The target was a DUF982 domain-containing protein from Aminobacter sp. SR38, and the sequence used here may be only one domain of it. DUF stands for "domain of unknown function".

Target sequence: MDFAPPVLLKGPGFDLREIRSVADATAWLQEWPVNARSPFWYLASNALQGAVDGTMSTADAREAFEAFCKSSGLLLV

The binder was a nanobody, a single antibody domain that usually grips its target through three loops, CDR1, CDR2 and CDR3, held up by a framework. Its residues are numbered sequentially along the chain, not by an antibody scheme.

Starting nanobody: EVQLVESGGGVVQPGGSLRLSCVASRIGYRLGDVAWYRQTPGNQRDWLATILRSGISGYADSVKGRFTVSRDNAKNTVYLQMNSLRPEDTALYYCRDYNSNYWGQGTLVTVSS

Modelled complex:
């Protein structure tokens, strides 16, 4: 389940990070600190699992993940 | 200044249903992404559901299958449909608009026999 084009994020030290798939986005969310998990984190986690389960499109899961990234100041564009 | 107004709270019996609404007070203001929370006295606000402007939504495990968040962008309104209500759902319910980070004043839901 690929994101085309990839989601572009700001990494630590200002380097570019590319999130290329549902699996990449899921891994990113699981590394997020538990005490900083916002309503957008939970929405994104739900949507990515829905894409895995076939109950949500990859495009919608990407949109939910982008909303999390935007709310956290990570989204490059 | 924009105020959010929650409405639709009240007293219902266990197993009952309520539909909450979240609107902005200012004409022309458009709600962005909206989340619903609830709070009991002495506790932190608990997240319940989020809905994006596009309509994509998600839920806390505690309310999945019983609560449905929706929106009507033409009416600039977000709803929370609450079914199969339980006494533990008794709380003050808030909406929060993430376009402006405003909160509503809350609407009280009491579930008791």
């Amino acid at each position: 389940m690929d994101f085309a084009p990839p989601v572009l994020l700001k990494g630590p030290g200002f380097d570019l990070r590319e999130i290329r798939s549902v699996a990449d986005a899921t891994a990113w969310l699981q590394e997020w600190p538990v005490n900083a998990r916002s309503p957008f984190w939970y929405l994104a986690s739900n949507a990515l699992q829905g894409a895995v389960d076939g109950t949500m499109s990859t495009a919608d899961a990407r949109e939910a993940f982008e909303a999390f990234c935007k709310s956290s100041g990570l989204l490059l564009v | 200044e924009v105020q959010l107004v929650e409405s639709g709270g009240g007293v219902v019996q266990p197993g009952g249903s309520l539909r909450l609404s979240c609107v902005a007070s200012r004409i022309g203001y458009r709600l962005g992404d909206v989340a619903w929370y609830r709070q009991t006295p002495g506790n932190q606000r608990d997240w319940l559901a989020t809905i994006l402007r596009s309509g994509i939504s998600g839920y806390a495990d505690s309310v999945k299958g019983r609560f449905t968040v929706s929106r009507d962008n033409a009416k600039n309104t977000v709803y929370l449909q609450m079914n199969s209500l339980r006494p533990e759902d008794t709380a003050l319910y808030y909406c929060r608009d993430y376009n402006s980070n405003y909160w509503g004043q809350g609407t009280l839901v009491t579930v008791s026999s």

The site on the target was helical. Its middle was mostly nonpolar, with P39, F40, Y42, L43 and A67, while N46 offered a polar group and D60 and E63 brought negative charge. In the starting model, CDR2 of the nanobody did most of the work: T50 and L52 lay against L43, with L52 also reaching F40 and A67; S54 hydrogen-bonded to E63; I56 rested against D60 and E63; and the backbone of Y59 hydrogen-bonded to N46. D33 in CDR1 and Y98 in CDR3 both touched F40, A35 and Y37 touched P39, and W47 in the framework covered P39 and Y42. All structures here are models, and every effect on binding was judged in silico from a model's own assessment of the interface, not measured in a laboratory.

Trial 1 combined two mutations, D33->E in CDR1 and Y59->R at the end of CDR2, and predicted binding was about unchanged. E33 kept the negative charge of D33 on a longer side chain and still touched F40 of the target. R59 kept the backbone hydrogen bond to N46 and added a second one, while Y37 of the nanobody lost its contact with P39. The gain and the loss may have offset each other, though the pair cannot be separated. The starting design remained the best design so far.

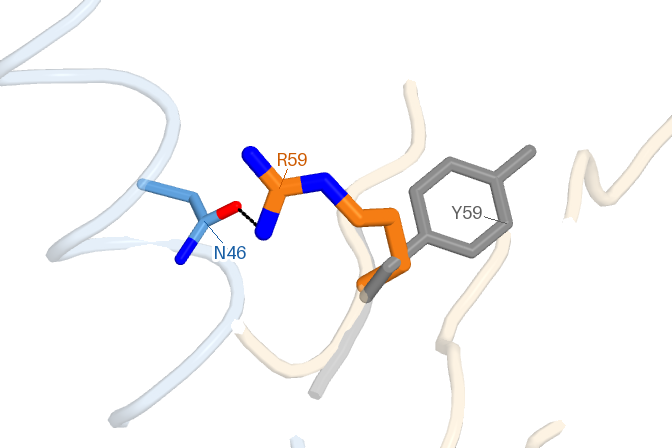
Close-up of Y59->R beside N46 of the target, with the old side chain in gray, the new one in orange and the target's residue in blue. In every panel, a dashed line is a polar contact in that particular model; the text follows the consensus of the predictions, so the two can differ.

Trial 2 changed two CDR2 residues, S57->A and Y59->Q, and together they were computed to be favorable. S57 had only grazed L43, and A57 did little more, lightly meeting L43 and M56. At position 59 the hydrogen bond to N46 came from the nanobody's backbone, so it survived the change of side chain from tyrosine to glutamine. The listed contacts therefore hardly explain the improvement. Both mutations were carried forward, and in this new best design Y98 touched P39 as well as F40.

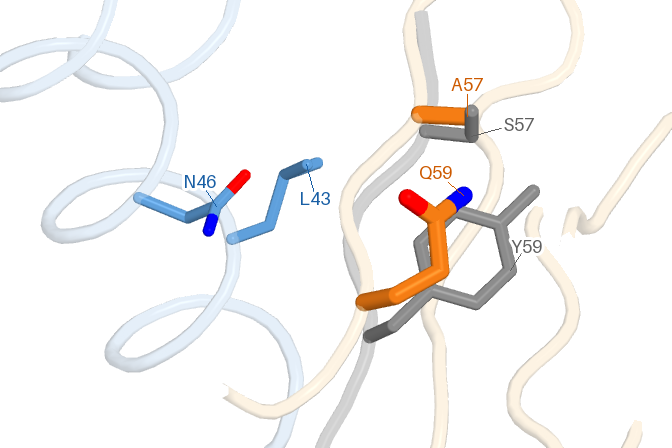
Close-up of S57->A and Y59->Q near L43 and N46 of the target.

Trial 3 made a single mutation, A57->S, which restored the starting residue while keeping Q59. The computed effect was neutral, and the best design so far kept A57. Serine still made only glancing contact with L43 and M56, now with N46 as well. Since position 57 seemed indifferent to this swap, the gain in trial 2 probably owed more to Y59->Q than to S57->A.

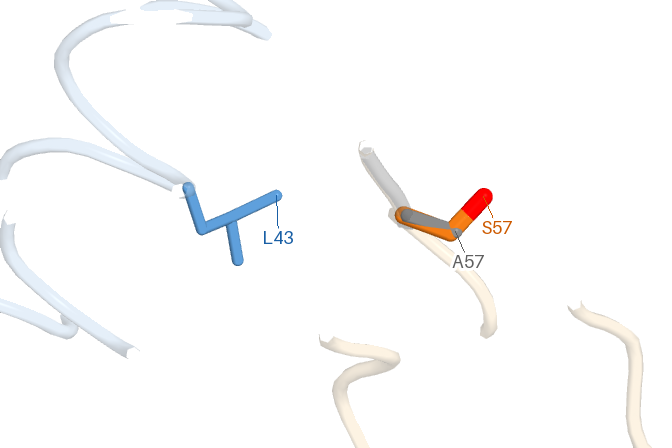
Close-up of A57->S near L43 of the target.

Trial 4 brought in two phenylalanines, I56->F in CDR2 and Y98->F in CDR3, and predicted binding was weaker. I56 had rested against D60 and E63; the larger F56 touched those two and also L43, A47, M56 and A64. F98 held on to both P39 and F40, losing only the hydroxyl of tyrosine. More contacts did not bring a better prediction here, and the model does not show which mutation was responsible. The best design so far kept I56 and Y98.

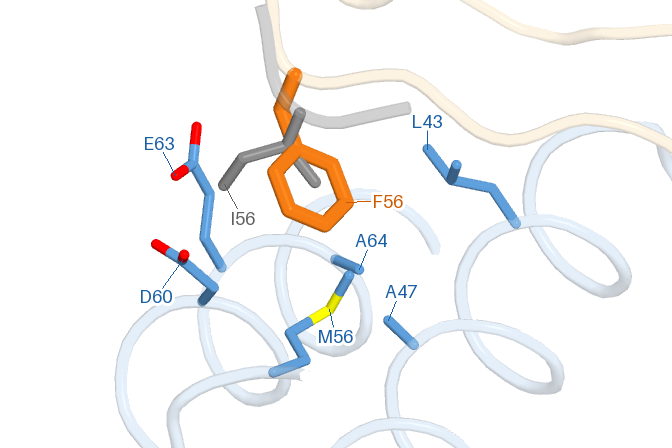
Close-up of I56->F among L43, A47, M56, D60, E63 and A64 of the target.

Trial 5 paired S54->D with I56->L, both in CDR2, and the combination was computed to be unfavorable. S54 had hydrogen-bonded to E63, whereas D54 placed a second negative charge close to that glutamate. Repulsion between like charges is a likely contributor. L56 still met D60 and E63 and added A64, so its contacts give no clear sign of harm, but its share of the loss remains unknown. Neither mutation was kept.

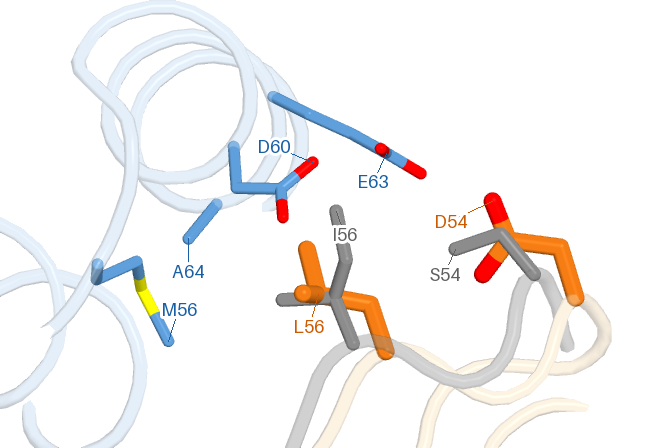
Close-up of S54->D and I56->L near M56, D60, E63 and A64 of the target.

Trial 6 tested Y98->R alone, and predicted binding was much weaker. In the best design so far, Y98 lay against P39 and F40; R98 kept only the contact with F40. Arginine replaces an aromatic ring with a flexible, positively charged chain, which probably suits this nonpolar part of the target poorly. The best design was left unchanged.

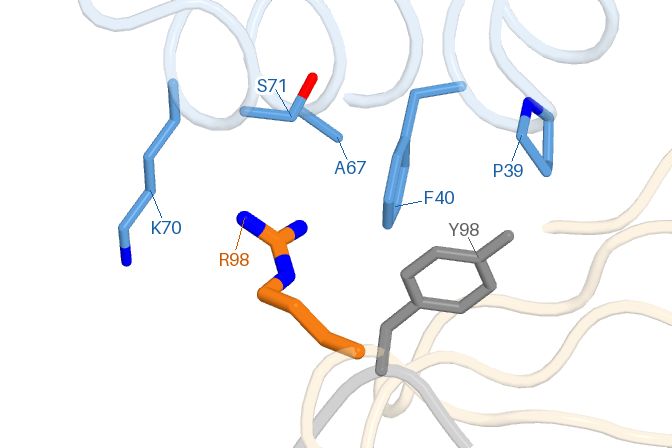
Close-up of Y98->R near P39, F40, A67, K70 and S71 of the target.

Trial 7 joined L52->F with S54->N in CDR2, and was computed to be strongly unfavorable. L52 had filled the space beside F40, L43 and A67, while S54 had hydrogen-bonded to E63. The model could not place the variant with confidence, so its new contacts cannot be read. Both replacements are larger than the originals, and crowding may have played a part, but this pair alone cannot say at which position. The best design so far retained L52 and S54.

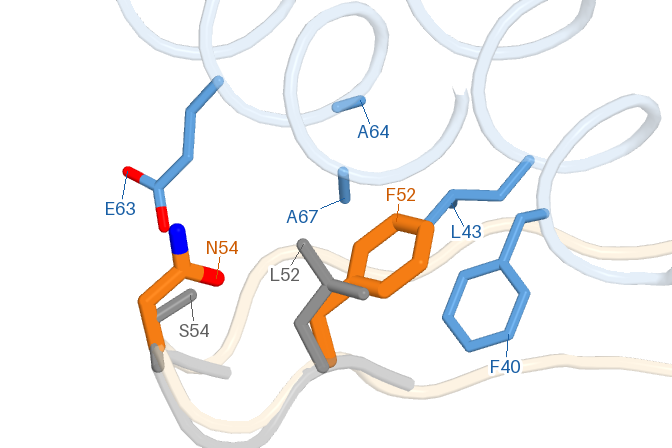
L52->F and S54->N laid onto the earlier design's pose, near F40, L43, E63, A64 and A67 of the target.

Trial 8 returned to CDR3 with Y98->K, and predicted binding again fell by a large margin. The tyrosine's contacts with P39 and F40 had no dependable counterpart, because the model settled on no trustworthy arrangement. Like arginine, lysine carries a positive charge and lacks an aromatic ring, a plausible reason for both failures in the predictions. Y98 stayed.

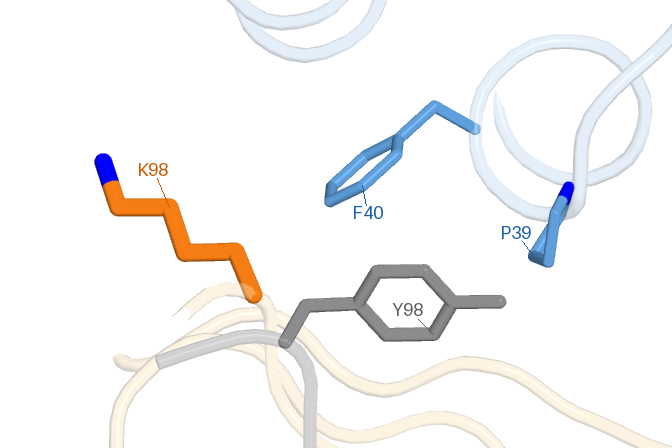
Close-up of Y98->K near P39 and F40 of the target.

Trial 9 made L52->F by itself, and the mutation was computed to be strongly unfavorable. Once more the model gave no reliable placement. This single change was enough to produce a large loss without S54->N, so it could account for much of the result in trial 7. The space beside F40, L43 and A67 probably favors leucine over the bulkier phenylalanine. The best design so far was not altered.

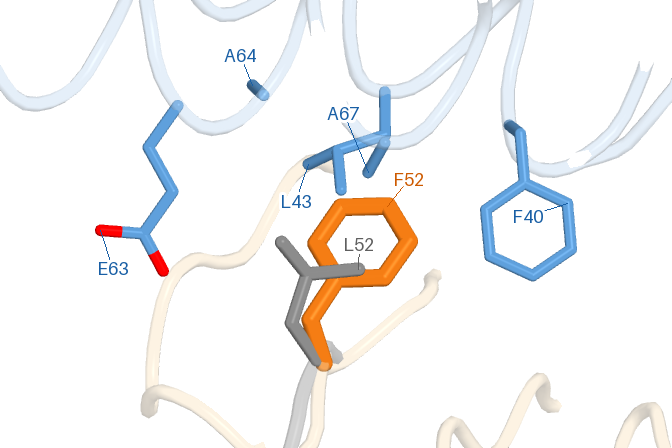
L52->F laid onto the earlier design's pose, near F40, L43, E63, A64 and A67 of the target.

Trial 10 combined D33->S in CDR1 with S54->T in CDR2, and predicted binding was weaker. S33 still touched F40, though it lacked the charge of D33. T54 preserved the hydrogen bond to E63 and its extra methyl group added contact with the same residue. Nothing in these contacts explains the decline, and the two mutations were not tested apart. D33 and S54 remained in the best design.

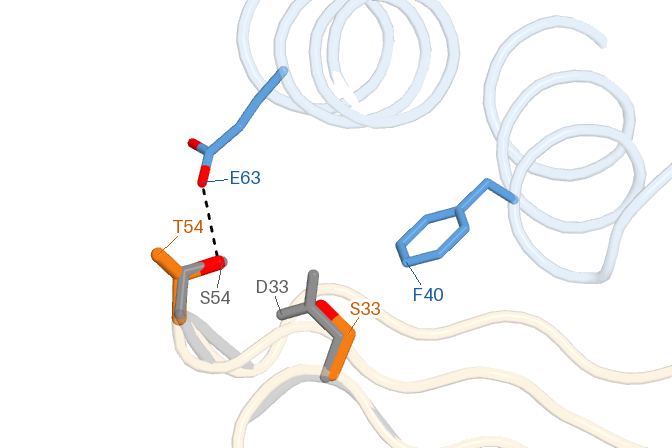
Close-up of D33->S and S54->T near F40 and E63 of the target.

Trial 11 changed only I56->Y, and a large loss in predicted binding followed. I56 had rested against D60 and E63, but the model offered no dependable pose for Y56. A bulky aromatic side chain may fit poorly here, which is also compatible with the weaker result for the pair containing F56. The best design so far kept isoleucine.

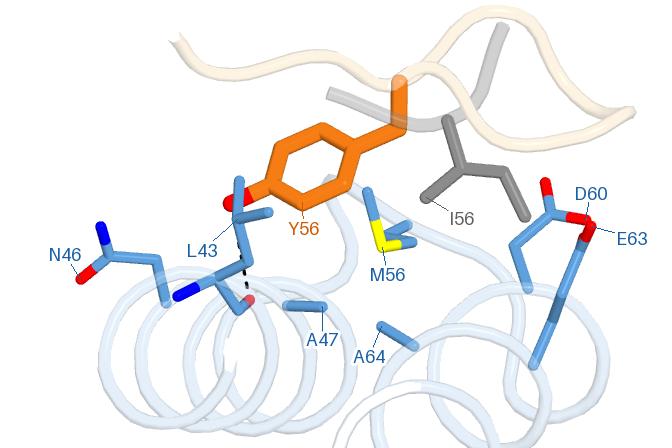
Close-up of I56->Y near L43, N46, A47, M56, D60, E63 and A64 of the target.

Trial 12 put G32->S in CDR1 together with A57->S in CDR2, and the pair was computed to be unfavorable. Neither G32 nor S32 had a lasting contact with the target, and position 57 still only skimmed L43 and M56. Because A57->S had been neutral alone in this same background, suspicion falls on G32->S. Glycine allows a loop unusual flexibility, so serine may have disturbed CDR1, but no contact confirms that. Neither mutation was adopted.

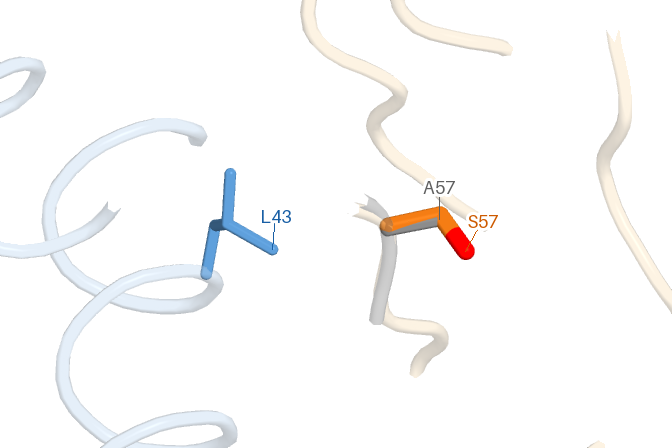
Close-up of A57->S near L43 of the target.

Trial 13 made one mutation at the start of CDR2, T50->V, and predicted binding was stronger. T50 had used its side chain to hydrogen-bond to the backbone of P39 while touching L43. V50 gave up that bond but lay against P39, F40 and L43. Elsewhere, I56 gained contact with L43 and A35 lost P39. A nonpolar side chain probably suits these nonpolar neighbors better than a polar one of similar size. V50 became part of the best design so far.

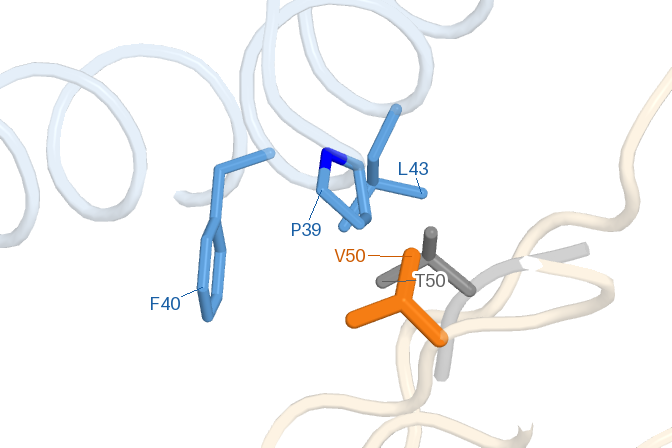
Close-up of T50->V near P39, F40 and L43 of the target.

Trial 14 joined A57->S with G58->F in CDR2, and was computed to be favorable. S57 continued to make slight contact with L43. Position 58 changed much more: G58 had merely brushed L43, while F58 covered Y42, L43 and N46. Since A57->S had been neutral earlier, the aromatic ring at 58 is the likelier source of the gain, though G58->F was not tested alone. Both were carried forward, returning position 57 to its starting serine.

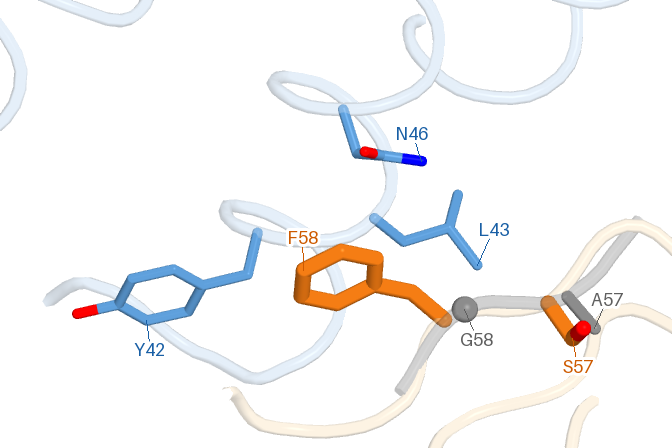
Close-up of A57->S and G58->F near Y42, L43 and N46 of the target.

Trial 15 changed I56->G and F58->L, and predicted binding was weaker. I56 had touched L43, D60 and E63; G56, with no side chain to offer, only grazed L43. L58 met the same three residues as F58 had, namely Y42, L43 and N46. The lost contacts point toward position 56, but losing the aromatic ring at 58 may also have mattered. The best design so far kept I56 and F58.

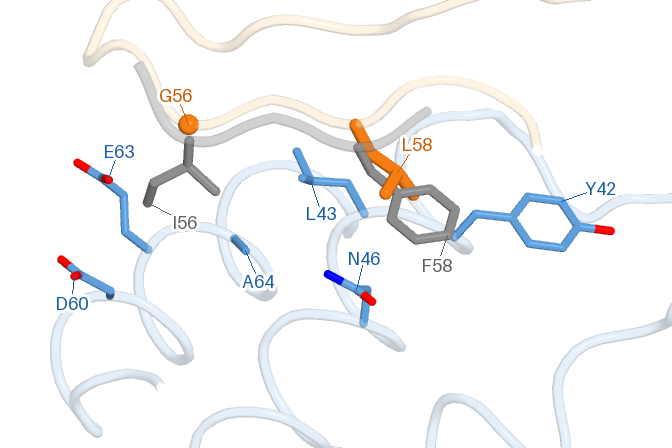
Close-up of I56->G and F58->L near Y42, L43, N46, D60, E63 and A64 of the target.

Trial 16 paired V50->S in CDR2 with Y98->M in CDR3, and was computed to be strongly unfavorable. V50 had covered P39, F40 and L43, and Y98 had touched F40. No confident pose emerged for the variant, so its contacts are unknown. Serine is smaller and more polar than valine, and methionine lacks tyrosine's ring; either change could have contributed. The best design was again left as it was.

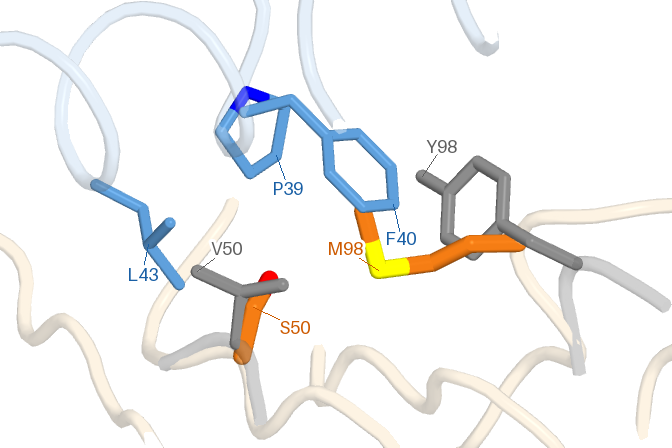
V50->S and Y98->M laid onto the earlier design's pose, near P39, F40 and L43 of the target.

The overall best was therefore the design from trial 14, which differed from the start by T50->V, G58->F and Y59->Q. Its predicted binding was much stronger than the starting design's, and its interface was modelled with confidence.

Final nanobody: EVQLVESGGGVVQPGGSLRLSCVASRIGYRLGDVAWYRQTPGNQRDWLAVILRSGISFQADSVKGRFTVSRDNAKNTVYLQMNSLRPEDTALYYCRDYNSNYWGQGTLVTVSS

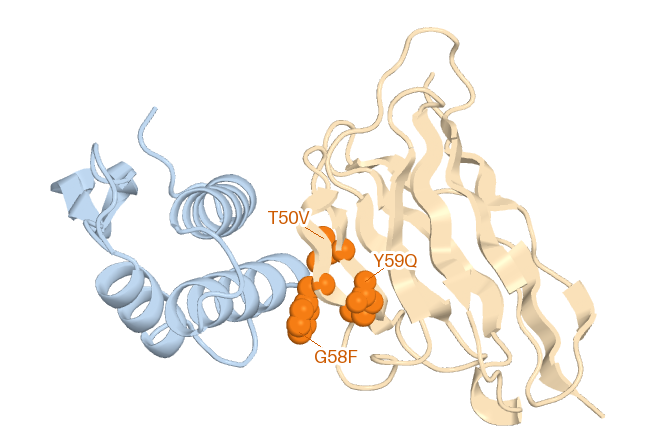
The whole final complex, with the target in pale blue, the nanobody in pale orange, and the side chains that differ from the start as orange spheres.

For this target, the predictions favor a nanobody whose CDR2 covers the nonpolar patch around L43. Position 50 should be nonpolar, with valine preferred to threonine, and position 52 should stay leucine, since phenylalanine alone brought a large loss. At 58, a broad aromatic side chain over Y42, L43 and N46 looks helpful, though its evidence comes from paired mutations. Isoleucine is the safest choice at 56: tyrosine failed alone in the predictions, and phenylalanine, leucine and glycine each appeared in weaker pairs. Serine at 54, beside E63, also outlasted its alternatives, all tested in pairs; a negative charge there is best avoided. Glutamine at 59 seems useful for reasons the contacts do not reveal, while 57 tolerates alanine or serine. In CDR3, tyrosine at 98 should be kept against F40, and positive charge avoided. D33 and W47 held their contacts in the final model; W47 was never varied, and D33 was varied only alongside other changes, so their importance is less certain.